Side-chain replacements in a minibinder against the Cas10/Csm1 GGDEF domain

The target is the GGDEF domain of Cas10/Csm1, the subtype III-A CRISPR single-strand-specific deoxyribonuclease of Mycobacterium tuberculosis.

Target sequence: ARLGVLRLDVDNLGQAFTHGFMEQGNGKFNTISRTAAFSRMLSLFFRQHINYVLARPKLRPITGDDPARPREATIIYSGGDDVFVVGAWDDVIEFGIELRERFHEFTQGKLTVSAGIGMFPDKYPISVMAREVGDLEDAAKSLPGKNGVALFDR

Starting binder, 92 residues: DTFNVLLQLFPDEDNPDGSYAILYFFDKNGNLMIPFLIPMTRPEDLRIDIFIMRRYGLTDEQIQIVLDNPDTEYRITDDGIRVIRPRVRRIR

The predicted pose of the binder on its target:
């Protein structure tokens, strides 16, 4: 069985805070308050809501028998702009697709993510997996408009 | 559900013996939903492209049509598969 490894990052987050809030905000106080609230809601997503995506997936797994079962994957870290997940290769792919959709919904269509997903033999060195998946994430970010998923089977 | 699918294959400039695929899905209005970038496909590798197409509801017959006809954009409906654009230009 192969391991799946996912790295995911929010597209253009710095620009969204600068340009999006400036276009919607009208005063310095209102702009600062909206930025702080938005930052807290993003942090909530990546620290808490991401666990619900793992535990209660909406997408029916193609390879699984139970559509409501938790994904067989573990979040190694999620720091608000850098997510690292390891698990069963098919569950990690399904998780990545669903997480992208849920984040897009959560941000009311304003933000997207780019992801790299690698499939590796189960004894492959973890540091190499992390680096190679980071390269996949960078490849996805190189697509016009970003918002993509780069996948590789090692 | 109604969506379009397009598979394109590219040489990998950093690996002259390698290639990569981009598997595109478009909504019913023709807007890009998601691109999947799949570098290096070897015969022994997991068929990630097939897995993704199955996740989106293509039958095995439809998947084979897409695999056999890169650069052709297909529309998938509950009733079948039809060509939308037969020779989509590649973007580097």
């Amino acid at each position: 069985a192969r391991l799946g490894v996912l790295r995911l990052d929010v597209d253009n987050l710095g620009q969204a805070f600068t340009h999006g809030f400036m276009e919607q905000g009208n005063g310095k106080f209102n702009t600062i308050s909206r930025t702080a609230a938005f930052s807290r809601m993003l942090s909530l997503f990546f620290r808490q809501h991401i666990n619900y995506v793992l535990a209660r997936p909406k997408l029916r797994p193609i390879t699984g028998d139970d559509p409501a079962r938790p994904r067989e994957a573990t979040i190694i870290y999620s720091g608000g702009d850098d997510v690292f997940v390891v698990g069963a290769w098919d569950d990690v792919i399904e998780f990545g697709i669903e997480l992208r959709e849920r984040f897009h919904e959560f941000t009311q269509g304003k933000l997207t993510v780019s992801a790299g997903i690698g499939m590796f033999p189960d004894k492959y060195p973890i540091s190499v997996m992390a680096r190679e998946v980071g390269d996949l994430e960078d490849a996805a970010k190189s697509l016009p408009g970003k918002n993509g998923v780069a996948l590789f089977d090692r | 559900d109604t969506f379009n699918v397009l598979l394109q294959l590219f040489p990998d400039e950093d690996n002259p013996d390698g290639s990569y695929a981009i598997l595109y899905f478009f909504d019913k209005n023709g807007n890009l939903m998601i691109p999947f970038l799949i570098p290096m496909t070897r015969p022994e590798d997991l068929r990630i492209d097939i897995f993704i197409m199955r996740r989106y509801g293509l039958t095995d017959e439809q998947i084979q049509i897409v695999l056999d006809n890169p650069d052709t954009e297909y529309r998938i409906t509950d009733d079948g598969i039809r060509v939308i654009r037969p020779r989509v230009r590649r973007i580097r």

All structures and rankings here come from computed predictions of the interface, and none has been tested by experiment.

The first variant takes the starting binder as its parent and has phenylalanine in place of Leu37 and aspartate in place of Met40. It ranks worse. Leu37, on the binder's third strand, pairs its backbone with target Val149 and Leu151 and rests against target Ala150, while Met40 has no lasting contact. The variant cannot be placed reliably on the target, possibly because a bulky ring at 37 disturbs the strand pairing.

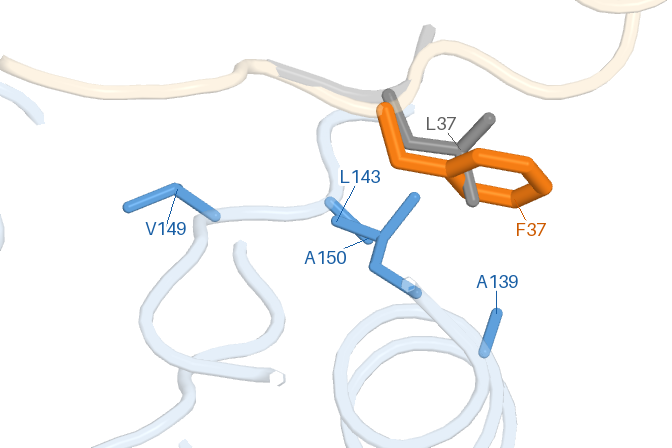
Phenylalanine in place of Leu37 near target Ala139, Leu143, Val149 and Ala150, with the old side chain gray, the new one orange and target residues blue. The close-ups each come from a single predicted structure, whose polar contacts are dashed; some don't hold up in repeat predictions, and the text doesn't count them.

With arginine in place of Leu37 and leucine in place of Phe51, the design ranks far worse. In the parent, Phe51 reaches from the first helix to target Trp89, Asp90 and Ile93. The variant's binding mode is uncertain, so its contacts cannot be compared. A charge at the nonpolar site of Leu37 is a plausible cost, though the replacements are not tested separately.

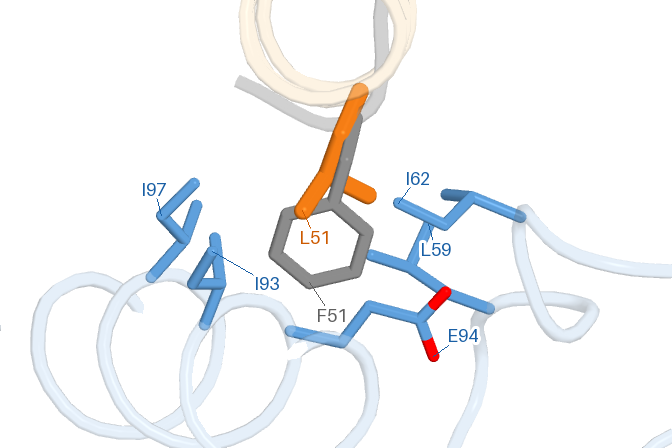
Leucine in place of Phe51, with the parent overlaid on the new pose and target Leu59, Ile62, Ile93, Glu94 and Ile97 drawn.

Tyrosine in place of both Ile38 and Arg42 ranks far worse than the parent. Ile38, on the third strand, only grazes target Leu151, and Arg42, in the following loop, only brushes target Asp153 and Arg154. With the tyrosines, no convincing complex emerges. Such faint original contacts do not explain so large a drop.

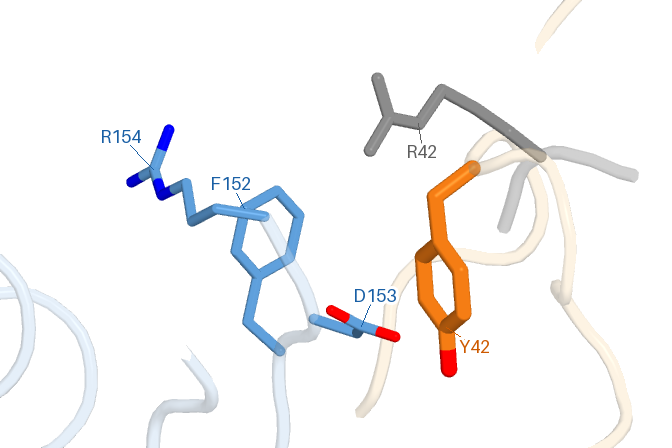
Tyrosine in place of Arg42, with target Phe152, Asp153 and Arg154.

A variant with isoleucine in place of Met40 and glutamate in place of Leu46 ranks worse. Position 40 makes no stable contact either way. Leu46, on the first helix, lies against target Trp89 and Asp153 and hydrogen-bonds to the latter through its backbone. Glutamate keeps none of this, perhaps because the aspartate repels it. Binder Arg42 gains a salt bridge to target Asp153 but also nears the like charge of target Arg2, and binder Phe36 and Phe51 lose some packing.

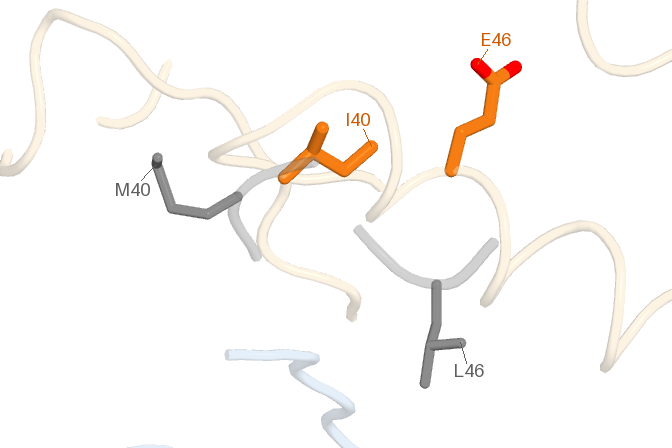
Glutamate in place of Leu46 and isoleucine in place of Met40, with the parent overlaid on the new pose and no target residue near enough to draw.

Glutamine in place of Ile34, together with arginine in place of Leu37, ranks far worse. Ile34 normally leans on target Arg100, so both replacements put polar groups where the third strand meets the target with hydrocarbon. That may be why the prediction finds no dependable arrangement for the pair of proteins.

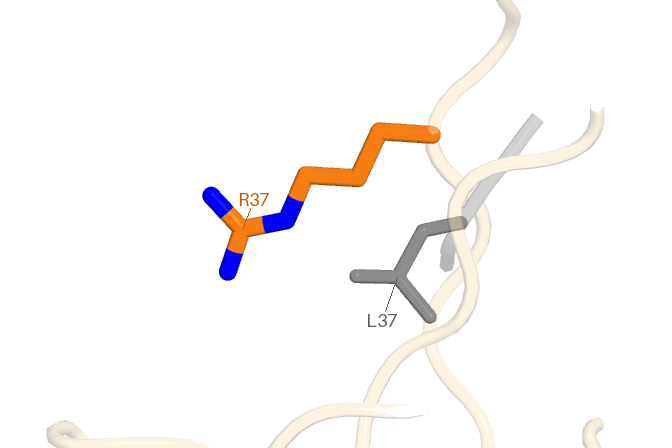
Arginine in place of Leu37, with the parent superimposed on the new pose and no target residue within drawing range.

The design ranks far worse with glycine in place of Leu37 and aspartate in place of Arg42. Its position on the target is unresolved. Glycine could still form the backbone hydrogen bonds, but it has no side chain to cover target Ala150 and tends to destabilize strands. Aspartate may add repulsion near target Asp153.

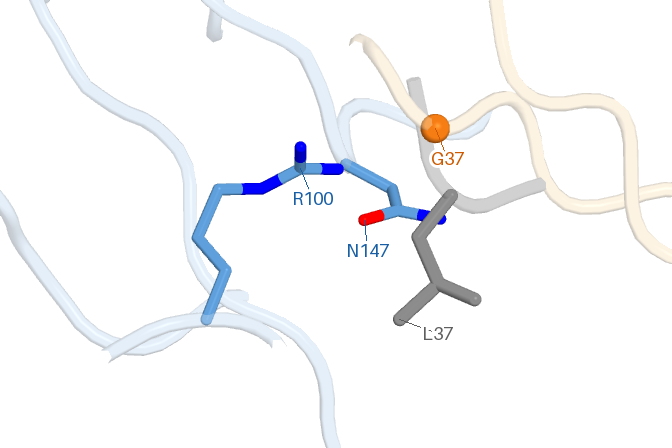
Glycine in place of Leu37, with the parent overlaid on the new pose and target Arg100 and Asn147 drawn.

Leucine in place of Phe51, combined with phenylalanine in place of Tyr56, ranks better. Both sit on the first helix. Leu51 keeps the contact with target Trp89 and exchanges target Asp90 and Ile93 for Ile62. Position 56 gives up a marginal contact with target Ile97, and binder Arg55 leaves target Leu59. The smaller leucine may suit this nonpolar patch, although the gain could come from either replacement. The result also points to Arg37 as the likelier problem in the earlier Leu51 variant. This design becomes the parent.

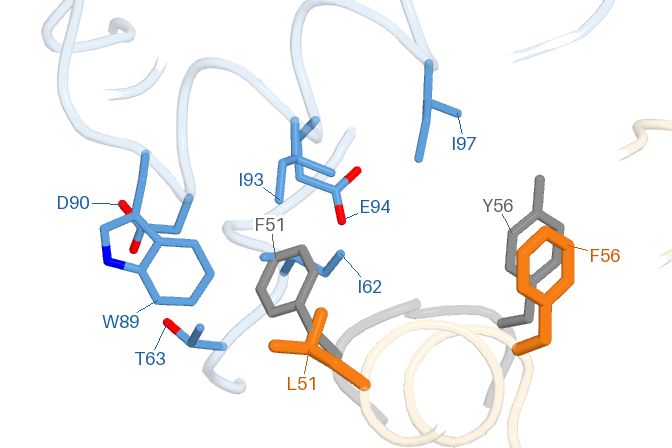
Leucine in place of Phe51 and phenylalanine in place of Tyr56, with target residues including Ile62, Trp89, Ile93 and Ile97.

With isoleucine in place of Asp49 and glutamate in place of Pro86, the variant ranks far better. Neither position, on the first helix and fifth strand respectively, holds a contact with the target before or after. Elsewhere, binder Arg42 gains a hydrogen bond to the backbone of target Asp153, while binder Thr41 stops packing against target Phe152, and binder Leu46 against target Trp89 and Asp153. These shifts do not readily explain the size of the gain. The binder's own fold may benefit, since proline fits strands poorly and aspartate is a weak helix former. Both replacements pass into the new parent.

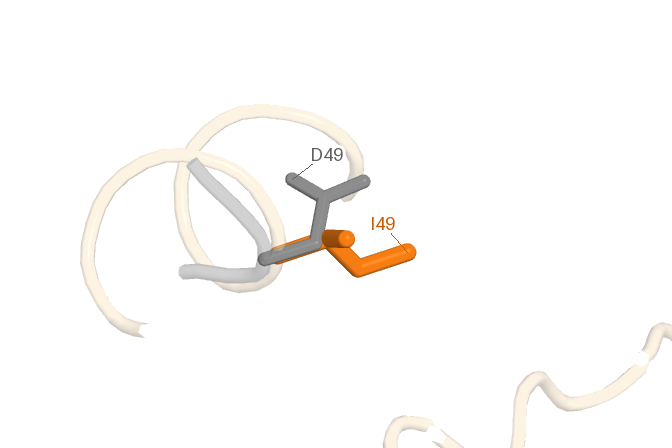
Isoleucine in place of Asp49, with no target residue close enough to show.

Glutamate in place of Arg42 and arginine in place of Leu51 give a variant that ranks far worse. Glu42 cannot donate the hydrogen bond to the backbone of target Asp153 and loses touch with the target. Arg51 stays on target Trp89 and forms a salt bridge with Asp153, but leaves target Ile62. The new ion pair apparently does not make up for the lost hydrogen bond and nonpolar packing.

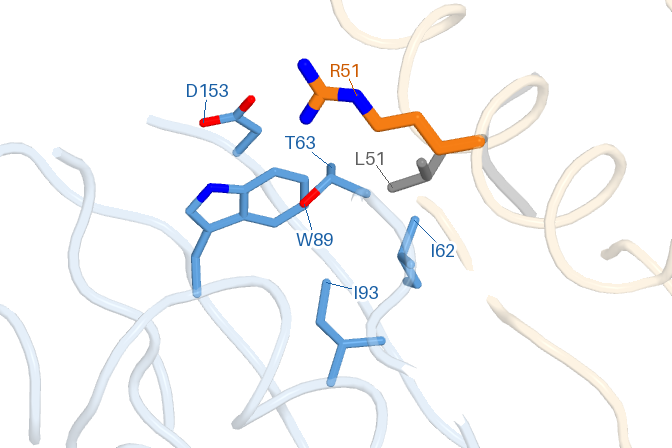
Arginine in place of Leu51, with target Ile62, Thr63, Trp89, Ile93 and Asp153.

A variant carrying glutamate in place of Ile34, tyrosine in place of Ile38 and glutamate in place of Ile48 ranks far worse. In the parent, Ile48 on the first helix sits against target Leu151, Phe152 and Asp153, Ile34 meets target Arg100, and Ile38 is peripheral. No trustworthy complex is predicted for the variant. An acid at 48, beside nonpolar residues and another acid, is one likely burden.

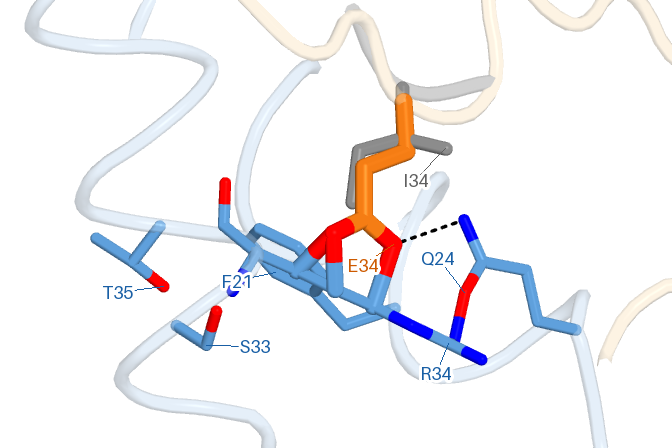
Glutamate in place of Ile34, with the parent overlaid on the new pose and target Phe21, Gln24, Ser33, Arg34 and Thr35 drawn.

Putting leucine in place of Phe36 and tyrosine in place of Leu51 makes the design rank far worse. Phe36, on the third strand, spans target Ile97, Val149 and Leu151, and leucine no longer reaches Ile97. Tyr51 keeps the same target partners, Ile62 and Trp89, but binder Ile52 loses target Leu151 and binder Arg55 loses target Ile97. A smaller residue on the strand and a larger one on the helix may together loosen this hydrophobic cluster.

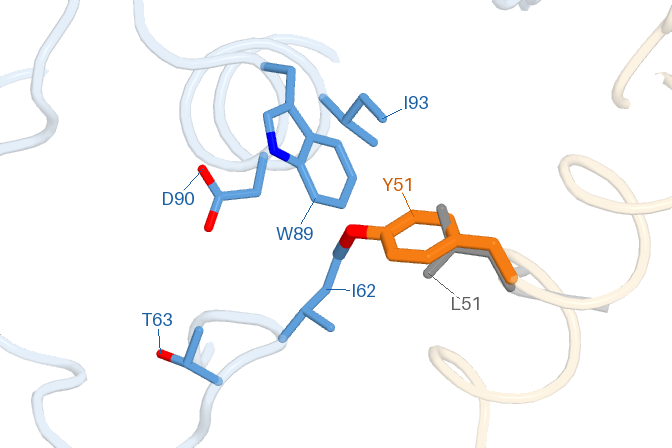
Tyrosine in place of Leu51, with target Ile62, Thr63, Trp89, Asp90 and Ile93.

Arginine in place of Met33 with valine in place of Phe36 ranks far worse. Arg33, on the third strand, keeps the backbone hydrogen bond to target Arg100 and adds a salt bridge to target Glu101. Val36, however, touches only target Leu151, and binder Leu37, Ile48 and Leu51 each shed some packing. As both variants that shrink position 36 drop sharply, the reach of the aromatic ring probably matters.

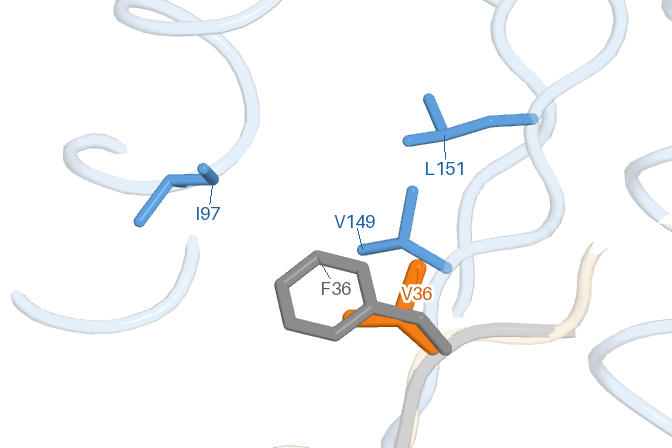
Valine in place of Phe36, with target Ile97, Val149 and Leu151.

The next variant has histidine in place of Pro35 and aspartate in place of Arg42, and it ranks worse. Pro35, on the third strand, nestles against target Leu143, Asn147 and Gly148. Histidine keeps Leu143 and the backbone pairing with target Val149, and trades the other packing for a hydrogen bond to the backbone of target Lys146. Asp42 loses the bond to target Asp153. Either that loss or a looser fit against the target loop could be responsible.

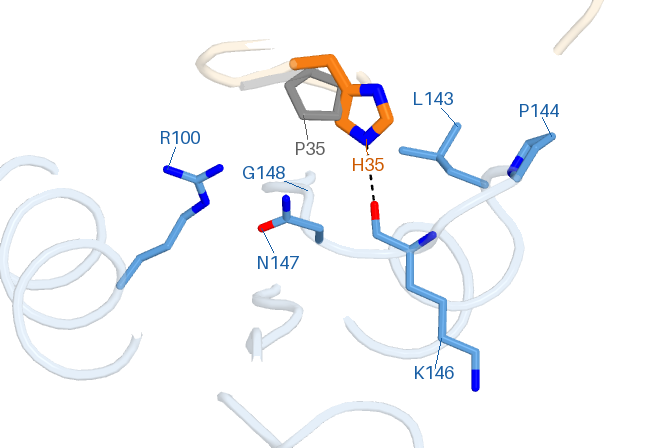
Histidine in place of Pro35, with target residues including Leu143, Lys146, Asn147 and Gly148.

With tyrosine in place of Met33 and methionine in place of Thr41, the ranking is about the same, and the parent stays. Tyr33 retains the backbone hydrogen bond to target Arg100 and adds a hydrogen bond to target Glu101, while loop position 41 loses a glancing contact with target Phe152. Position 33 may tolerate change because its link to Arg100 uses the main chain.

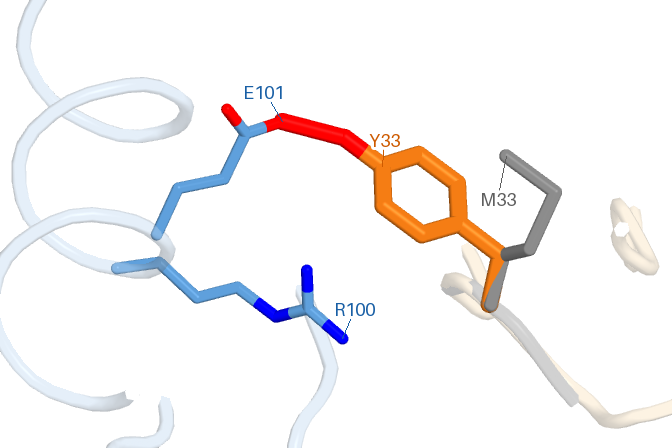
Tyrosine in place of Met33, with target Arg100 and Glu101.

Tryptophan in place of Pro39 and leucine in place of Arg92 together rank far worse. Pro39, on the third strand, fits against target Leu136 and Phe152. Tryptophan instead lies on target Arg154 and forms a backbone hydrogen bond with target Leu151. At the binder's C-terminus, leucine loses the arginine's hydrogen bonding to target Ser142 and its contact with target Pro144. Binder Ile22 and Leu37 also come off target Leu143, and binder Arg42 loses its bond to target Asp153. The disruption is broad and cannot be assigned to either replacement alone.

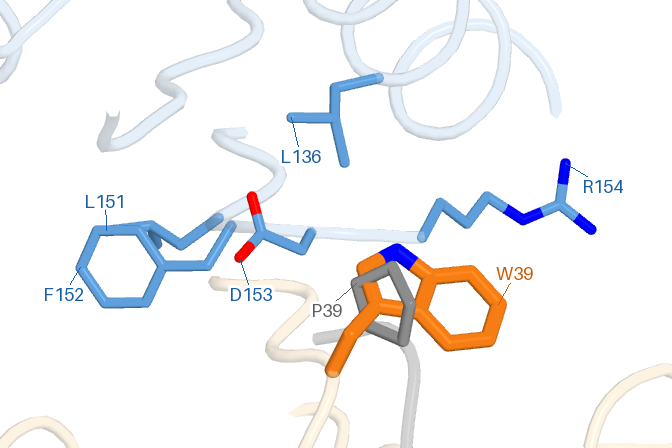
Tryptophan in place of Pro39, with target Leu136, Leu151, Phe152, Asp153 and Arg154.

On the first helix, asparagine in place of Ile48, leucine in place of Ile52 and valine in place of Arg55 leave the ranking essentially level, and are not kept. Asn48 holds only target Leu151, which Leu52 now hardly reaches. Val55 gives up the salt bridge to target Glu94 and the contact with target Ile97, and sits against target Pro61 and Ile62. Binder Asp45 gains packing on target Phe152, and binder Arg47 a salt bridge to target Asp153. These may compensate, or the helix may simply be more forgiving than the strand.

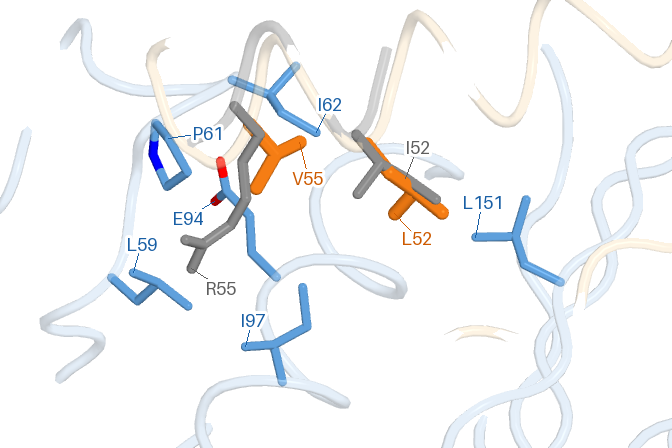
Valine in place of Arg55 and leucine in place of Ile52, with target residues including Pro61, Ile62, Glu94 and Leu151.

A design with glutamate in place of Ile34, arginine in place of Leu37 and aspartate in place of Arg42 ranks far worse. In this parent, Leu37 lies among target Ala139, Leu143 and Ala150, none of which can balance a charge. Like every variant that replaces Leu37, this one has no well-defined placement, though removing the side chains that meet target Arg100 and Asp153 may contribute too.

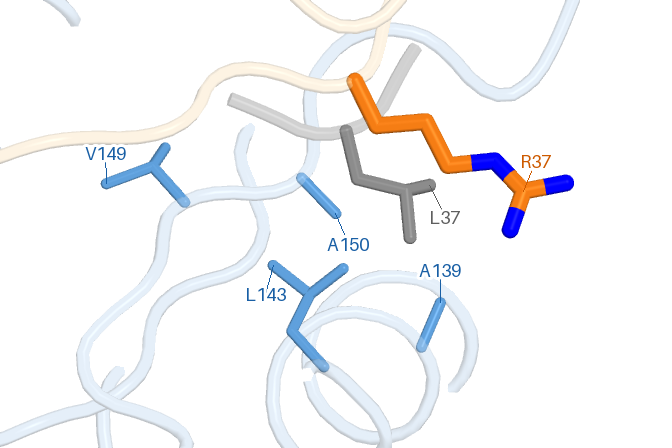
Arginine in place of Leu37, with target Ala139, Leu143, Val149 and Ala150.

Serine in place of Asp1, with glutamate in place of both Lys28 and Arg47, ranks slightly better, and all three are kept. Positions 1 and 28 are in loops and 47 is on the first helix. None engages the target consistently in either form, so the contacts do not explain the small gain.

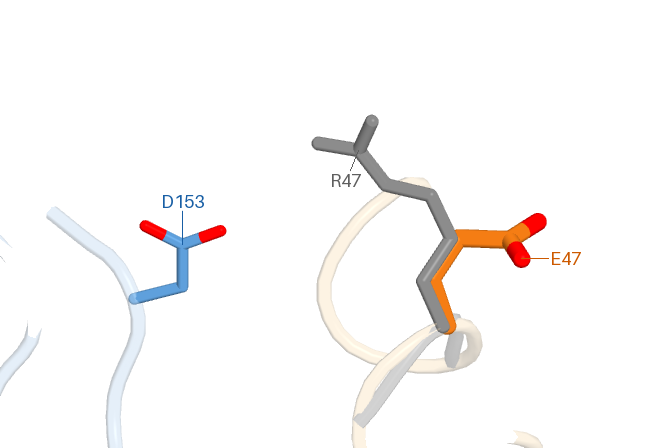
Glutamate in place of Arg47, with target Asp153.

That variant is the best overall. It carries Ser1, Glu28, Glu47, Ile49, Leu51, Phe56 and Glu86, ranks far better than the starting binder, and has a confidently predicted interface.

Final sequence: STFNVLLQLFPDEDNPDGSYAILYFFDENGNLMIPFLIPMTRPEDLEIIILIMRRFGLTDEQIQIVLDNPDTEYRITDDGIRVIRERVRRIR

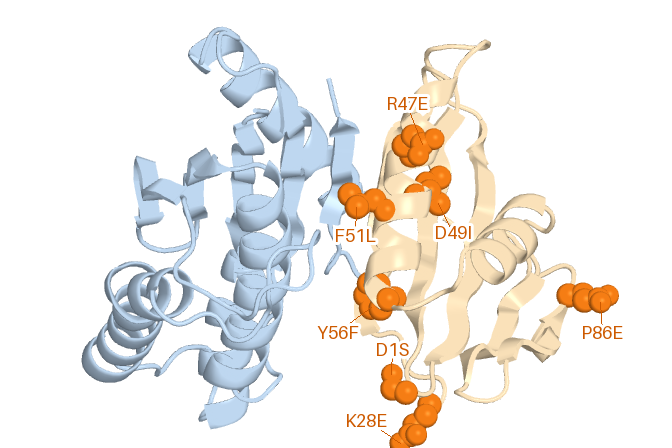
The final complex, with the target pale blue, the binder pale orange and the side chains that differ from the start as orange spheres.

The predictions favor a binder whose third strand pairs with the backbone of target Val149 and Leu151 and covers the surrounding surface with nonpolar side chains. Ile34 meets target Arg100, Pro35 fits the target loop at Leu143, Asn147 and Gly148, the ring of Phe36 reaches target Ile97, Leu37 covers target Ala139 and Ala150, and Pro39 lies on target Leu136 and Phe152. On the helix, they favor a medium-sized aliphatic residue at 51, against target Ile62 and Trp89. Binder Ile48, Ile52 and Arg55 add contacts but allow some substitution, and arginines at 42 and 92 supply hydrogen bonds to target Asp153 and Ser142.

Since replacements always come in combination, what to avoid is inferred: a charge, a ring or glycine at 37, a smaller side chain at 36, bulky residues for the prolines at 35 and 39, polar residues at 34, arginine or tyrosine at 51, and acids at 42, 46 or 48 near target Asp153. The predictions also reward changes outside the contact surface, where the pairing of Ile49 and Glu86 gives the largest step up.